The target is a phage gp6-like head-tail connector protein from Clostridia, with the sequence: MFVTLEEAKGYLRVDSSDEDELILRLMETSDRLILDVTRQPPEELKEYESVVRTAELYVIAYLYEHREEADHKTMTETLKYLFFGIRREIF

The starting design is a 64-residue minibinder: SDEERQRKIAQLEEDLKYFQDYAPKVKAMKDGSSGPSGESIASIYQQALANIKMTAEEIKALKQ

Predicted structure:
């Protein structure tokens, strides 16, 4: 939701457009997961842009490197940990 | 009010326990990772240490 395709590609060190569709899907997956973990509408998350960017890059890089063998439980728990302070303030 | 303050302290103590329990797991993930995902996990671990410190300080301030 804040990370752009070019930012994600820069982070992953990808120079070509051959994997643009894959990376866009990972970006969408990261955004859905963040919304599921925070249980907040996107407009509420705008105030926490830097934490959300960290989460987006974490998920994108993790899934890009691990694909079908990703440990989604551990990834979800790590996101819950990262957003714990935000959830407390909102709730 | 004193009731609100005590509820806040109890919540912060629960938060602190959660951060303290999870931080070693994130450290283990960091030590087993490399590349971009390892860098993001390392950043998350540093945030965990900061959260522990800040939470402990809030509790101390509320207890005077």
């Amino acid at each position: 939701m804040f990370v752009t395709l070019e930012e994600a590609k820069g982070y992953l060190r990808v120079d070509s457009s051959d994997e643009d569709e894959l990376i866009l899907r990972l970006m969408e997956t990261s955004d859905r997961l963040i919304l599921d973990v925070t249980r907040q509408p996107p407009e509420e998350l705008k105030e926490y842009e830097s934490v959300v960017r960290t989460a987006e890059l974490y998920v994108i890089a993790y899934l890009y490197e691990h694909r079908e063998e990703a440990d989604h439980k551990t990834m979800t728990e790590t996101l819950k940990y990262l957003f714990f302070g935000i959830r407390r303030e909102i709730f | 009010s004193d009731e609100e303050r005590q509820r806040k302290i109890a919540q912060l103590e629960e938060d602190l326990k959660y951060f303290q329990d999870y931080a070693p797991k994130v450290k283990a993930m960091k030590d087993g990772s490399s590349g971009p995902s390892g860098e993001s996990i390392a950043s998350i671990y540093q945030q965990a240490l900061a959260n522990i410190k800040m939470t402990a300080e809030e509790i101390k301030a509320l207890k005077q």

The target site is largely helical. It combines aromatic and nonpolar residues, including Y58, A61, Y62, M75, Y81 and F84, with polar ones such as E65, H66 and E77. All structures and effects here are predicted, and none rests on a binding measurement. Each step makes one mutation in the binder's parent sequence, meaning the best design so far.

With Y22I, in helix 1, the binder may well bind the target more avidly, according to the prediction. The starting design cannot be placed reliably on the target, whereas the variant docks with I22 against target E77 and Y81. A compact aliphatic side chain probably fits here more easily than a phenol ring. Y22I is carried forward.

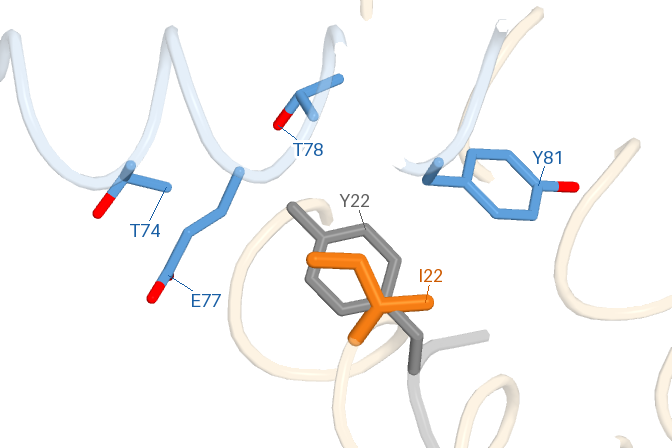
Y22I beside target T74, E77, T78 and Y81, with the old side chain in gray, the new one in orange and target residues in blue. In every panel, a dashed line is a polar contact in that particular model; only those that persist from model to model count as bonds in the text.

With M29L introduced in helix 1, predicted affinity falls sharply. M29 lies among target Y58, Y62, T74 and M75, and the leucine variant has no dependable binding mode. The two side chains are similarly hydrophobic, which suggests that this pocket needs methionine's reach and flexibility. M29 stays.

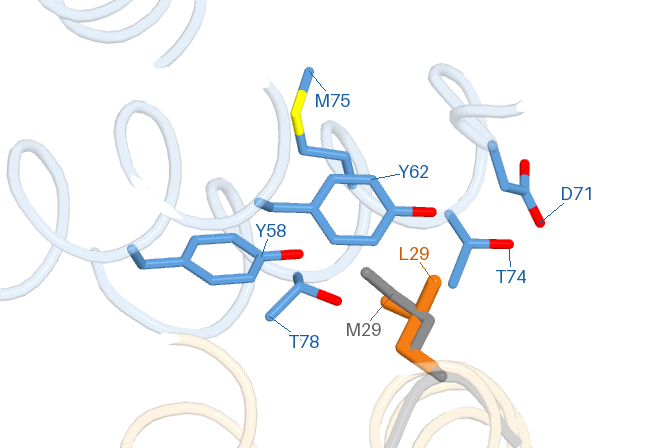
M29L overlaid on the parent's pose, with target Y58, Y62, T74 and M75.

The G38L variant, altered in helix 2, is set against the parent sequence, and its computed binding is far inferior. G38 has no persistent target contact, yet leucine leaves the docking uncertain. Contacts do not explain this, though the binder's own fold may need glycine here. G38 is retained.

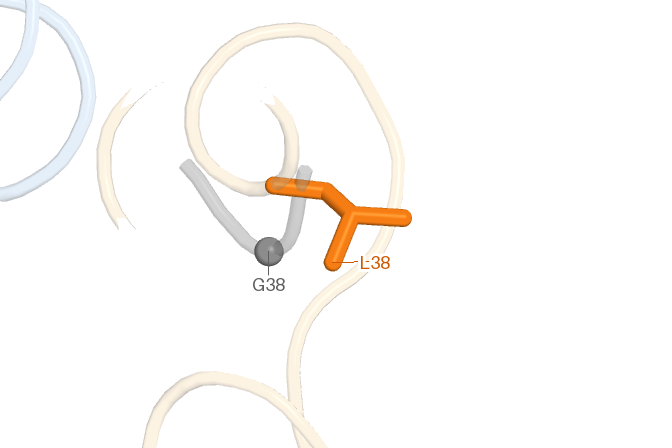
G38L, with no target residue near enough to be drawn.

With S37A, in helix 2, the binder is expected to bind much more avidly. S37 touches target A61 and Y62 and hydrogen-bonds to E65 through both side chain and backbone, while A37 simply rests against A61 and E65. Elsewhere, binder V26 and M29 gain contact with target T78, the binder's S34 backbone bonds to target E65, and its P36 backbone loses a bond to target Y11. A small, helix-favoring methyl group may let the whole interface settle better. S37A joins the parent sequence.

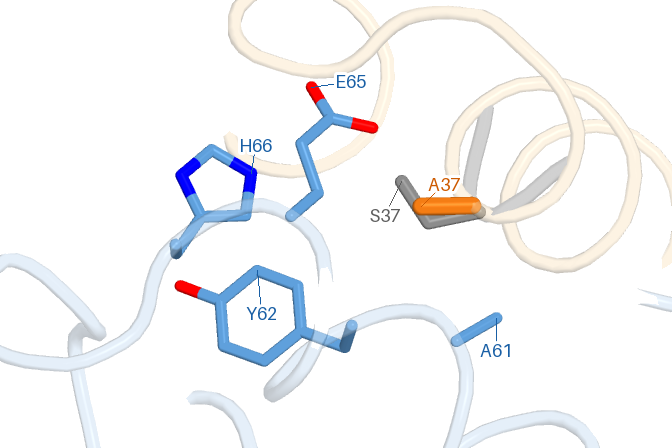
S37A with target A61, Y62, E65 and H66.

With D15L introduced in helix 1, modelled affinity drops steeply. A salt bridge to target R88 gives way to nonpolar contact with Y81 and F84, and binder V26 separates from target T78. The added hydrophobic surface apparently cannot repay these losses, and D15 is kept.

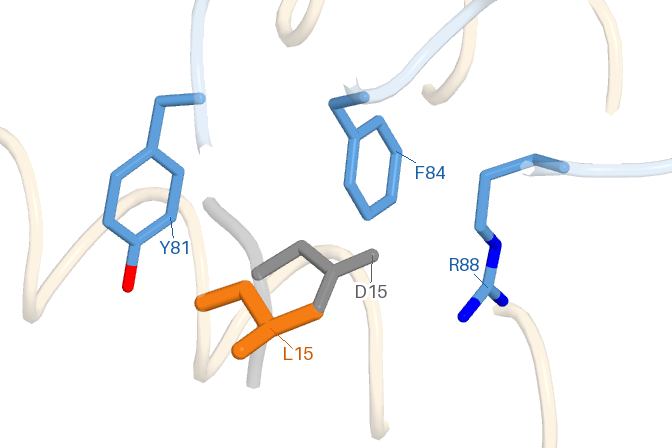
D15L with target Y81, F84 and R88, the parent binder overlaid on the variant's pose.

M29L is next compared with the parent sequence that carries A37, and its predicted binding is far inferior. Methionine now touches target T78 as well as Y58, Y62, T74 and M75, while leucine again yields no reliable placement. The repeat supports a requirement for shape, and methionine remains.

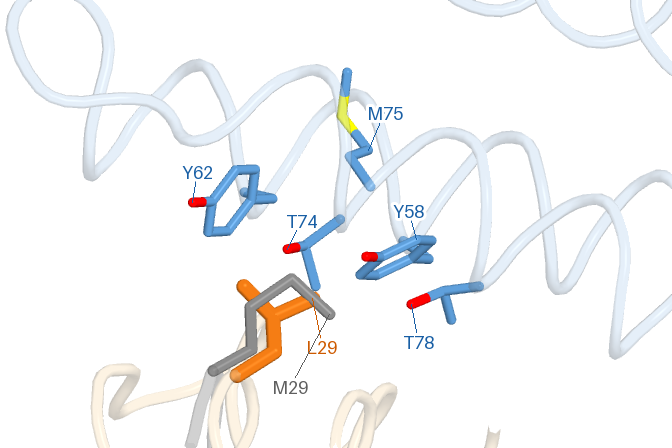
M29L with target Y58, Y62, T74, M75 and T78.

With N51G, in helix 2, the binder is predicted to bind much less avidly. N51 hydrogen-bonds to target Y81, whereas glycine makes no lasting contact, and binder Q47 switches from a side-chain to a backbone bond with that tyrosine. Glycine removes a polar partner and may also loosen the helix. The mutation is dropped.

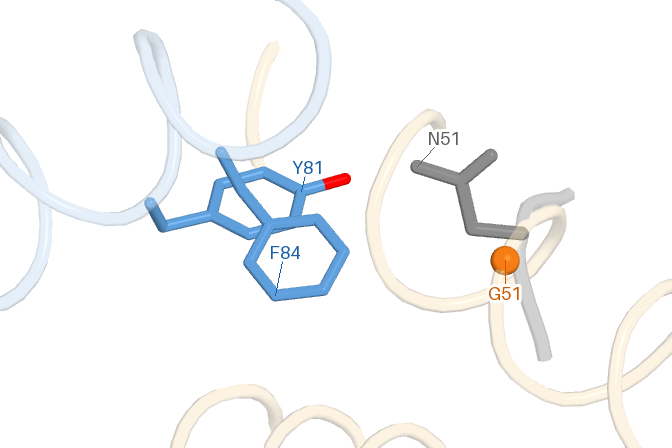
N51G with target Y81 and F84.

With A37N introduced, computed affinity falls greatly. Alanine's fit against target A61 and E65 is replaced by an ill-defined complex, suggesting that a larger polar group is hard to accommodate. A37 stays.

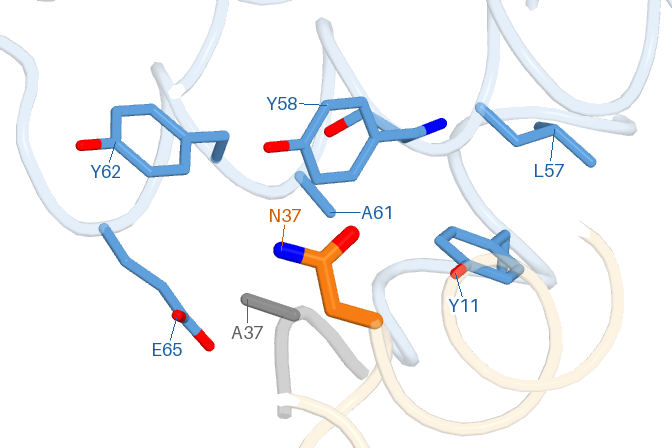
A37N with target Y11, Y58, A61, Y62 and E65.

The A37K variant is set against the parent sequence, and its modelled binding is far inferior. Lysine could in principle pair with target E65, which alanine touches along with A61, but no trustworthy docking emerges. Size seems to matter more here than complementary charge, and alanine is retained.

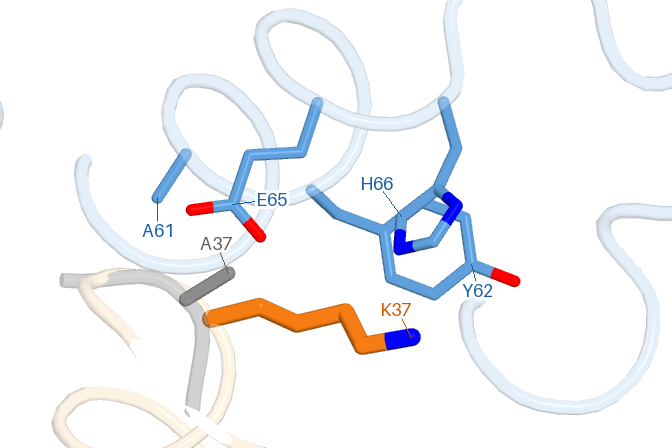
A37K with target A61, Y62, E65 and H66.

With N51D, the prediction is that the binder may well bind more avidly. Aspartate preserves the hydrogen bond to target Y81, and its carboxylate may be a stronger acceptor for the tyrosine hydroxyl. Binder Q47 shifts to a backbone bond with Y81, but this also happens with glycine and so cannot alone explain the gain. N51D is carried forward.

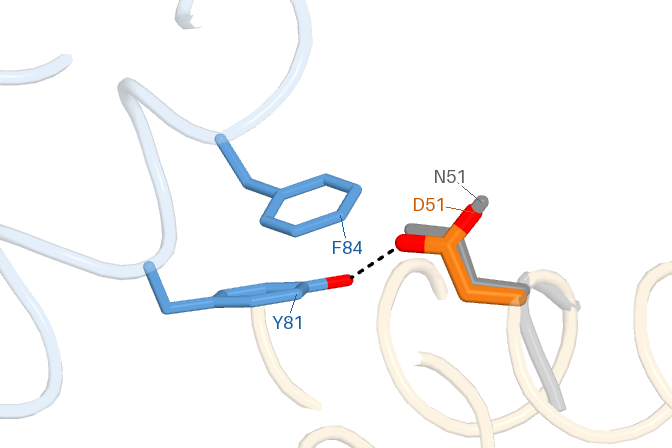
N51D with target Y81 and F84.

With Q46K introduced in helix 2, predicted affinity holds about steady. Neither residue engages the target consistently, so the added charge probably lies outside the interface. The parent sequence is unchanged.

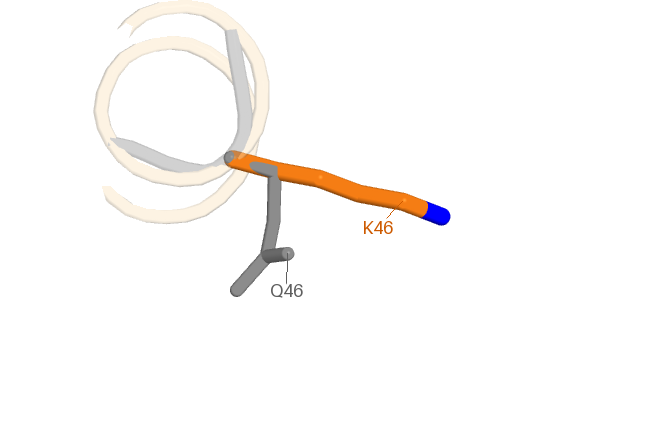
Q46K, with no target residue close enough to show.

The A48M variant, altered in helix 2, is compared with the parent sequence, and its computed binding is inferior. Both residues lie against target Y81 and bond to it through the backbone, but binder I22 loses its contact with that tyrosine. The longer side chain may disturb the packing around the ring. A48 is kept.

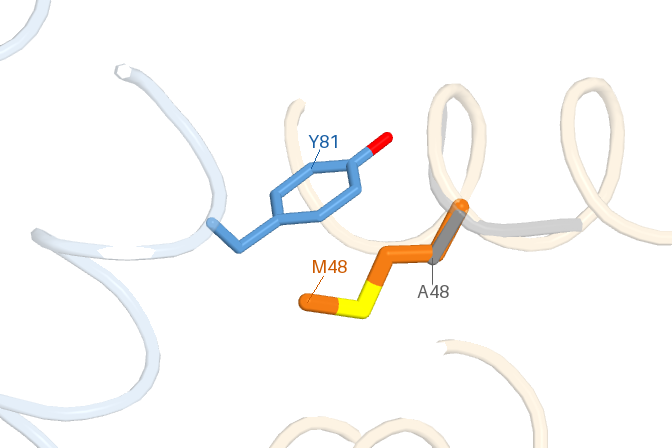
A48M with target Y81.

With A42E, in helix 2, the binder is expected to bind much as before. Alanine and glutamate both lack stable target contacts, which is consistent with a tolerant position. The mutation is not adopted.

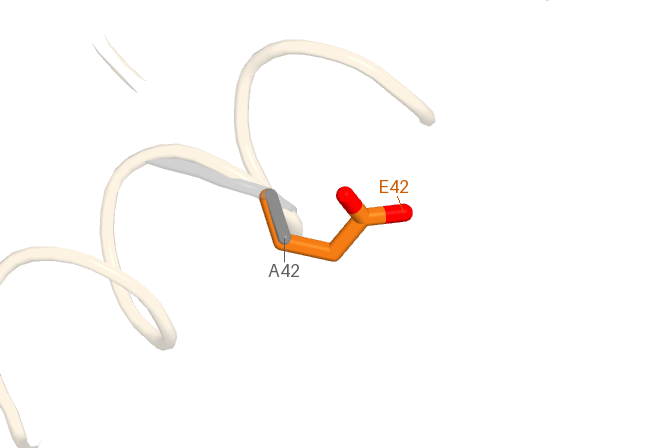
A42E, with no target residue within drawing range.

With G32N introduced in helix 1, modelled affinity is essentially unchanged. Asparagine, like glycine, only grazes target E65 and H66, and its amide appears to add nothing useful. G32 remains.

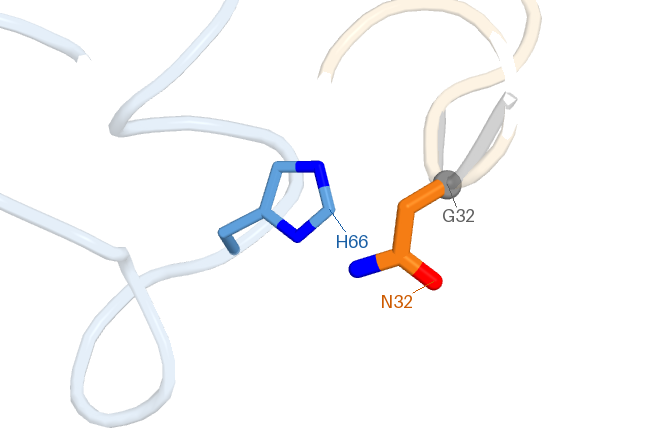
G32N with target H66.

The D51L variant is set against the parent sequence, and its predicted binding is inferior. Leucine trades the hydrogen bond to target Y81 for nonpolar contact, and binder Q47 loses both its packing and its backbone bond to that residue. Together with the glycine result, this points to a preference for a hydrogen-bonding side chain. D51 stays.

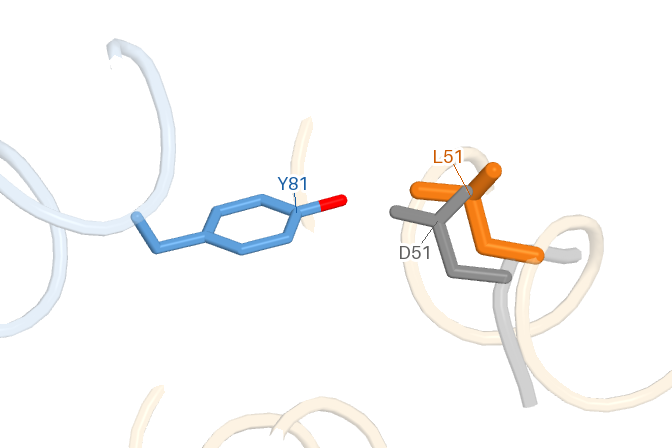
D51L with target Y81.

With A37N, now made in the parent sequence containing D51, the binder is computed to bind much less avidly. Asparagine keeps alanine's contacts with target A61 and E65, reaches Y62, and hydrogen-bonds to E65, H66 and the Y62 backbone. Binder I41, however, loses contact with target Y62. The new bonds probably fail to offset the disturbed packing and the cost of burying an amide. A37 is retained.

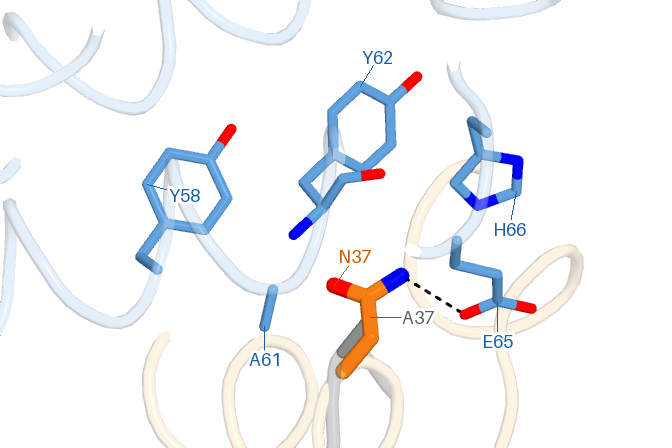
A37N with target Y58, A61, Y62, E65 and H66.

With A48Y introduced, predicted affinity falls sharply. Position 48 keeps its packing and backbone bond to target Y81, and binder D51 gains packing there. Binder Y18, though, leaves target Y81 and F84 and hydrogen-bonds to E77, while binder D15 loses contact with F84. As with methionine, bulk at this position seems to displace helix 1 contacts. The mutation is discarded.

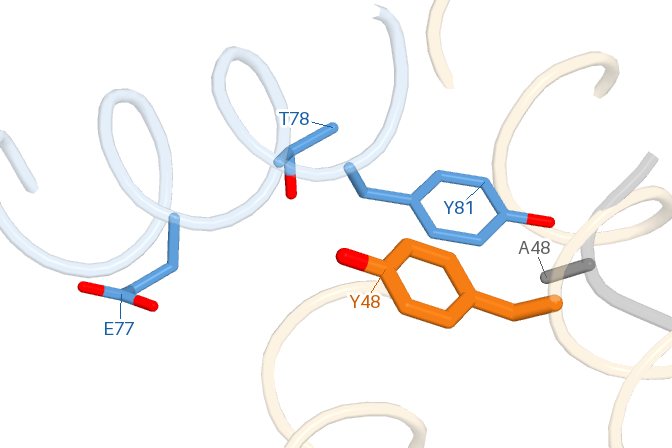
A48Y with target E77, T78 and Y81.

The best design overall carries Y22I, S37A and N51D. It has a confidently modelled interface and is predicted to bind far better than the starting design.

Its sequence is: SDEERQRKIAQLEEDLKYFQDIAPKVKAMKDGSSGPAGESIASIYQQALADIKMTAEEIKALKQ

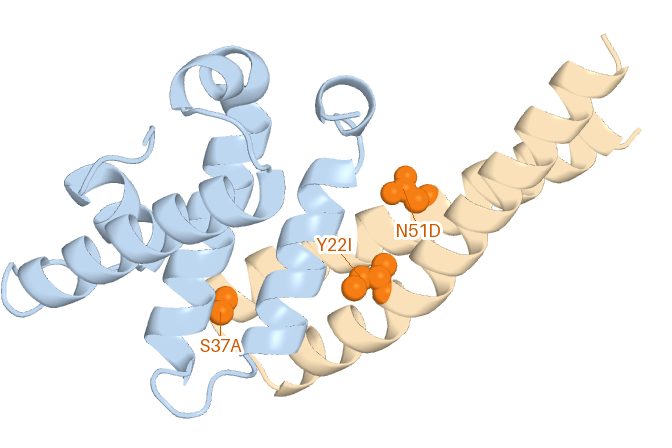
The whole final complex, with the target in pale blue, the binder in pale orange and side chains that differ from the start as orange spheres.

The predictions favor a binder whose two helices fit closely around the target's tyrosines. On helix 1, they favor compact, aliphatic I22 against target E77 and Y81, and flexible M29 among target Y58, Y62, T74, M75 and T78. On helix 2, they favor alanine at position 37 against target A61 and E65, alanine at 48 against target Y81, and a hydrogen-bond acceptor for Y81 at 51, where aspartate is the best residue tried.

Other contacts complete the modelled interface, although no step varies them. Binder Y18 and F19 cover target Y81 and F84, and binder V26, P36, I41 and I44 add nonpolar packing. Binder K25 and E39 form salt bridges with target E77 and R13, respectively, while binder S33, S34 and Q47 hydrogen-bond to target H66, E65 and Y81.

The predictions disfavor side chains larger than alanine at binder positions 37 and 48, leucine at 15, 29 or 38, and loss of the polar group at 51. The substitutions tried at 32, 42 and 46 make little difference. Overall, they favor preserving the fit of neighboring residues over adding contacts at any one position.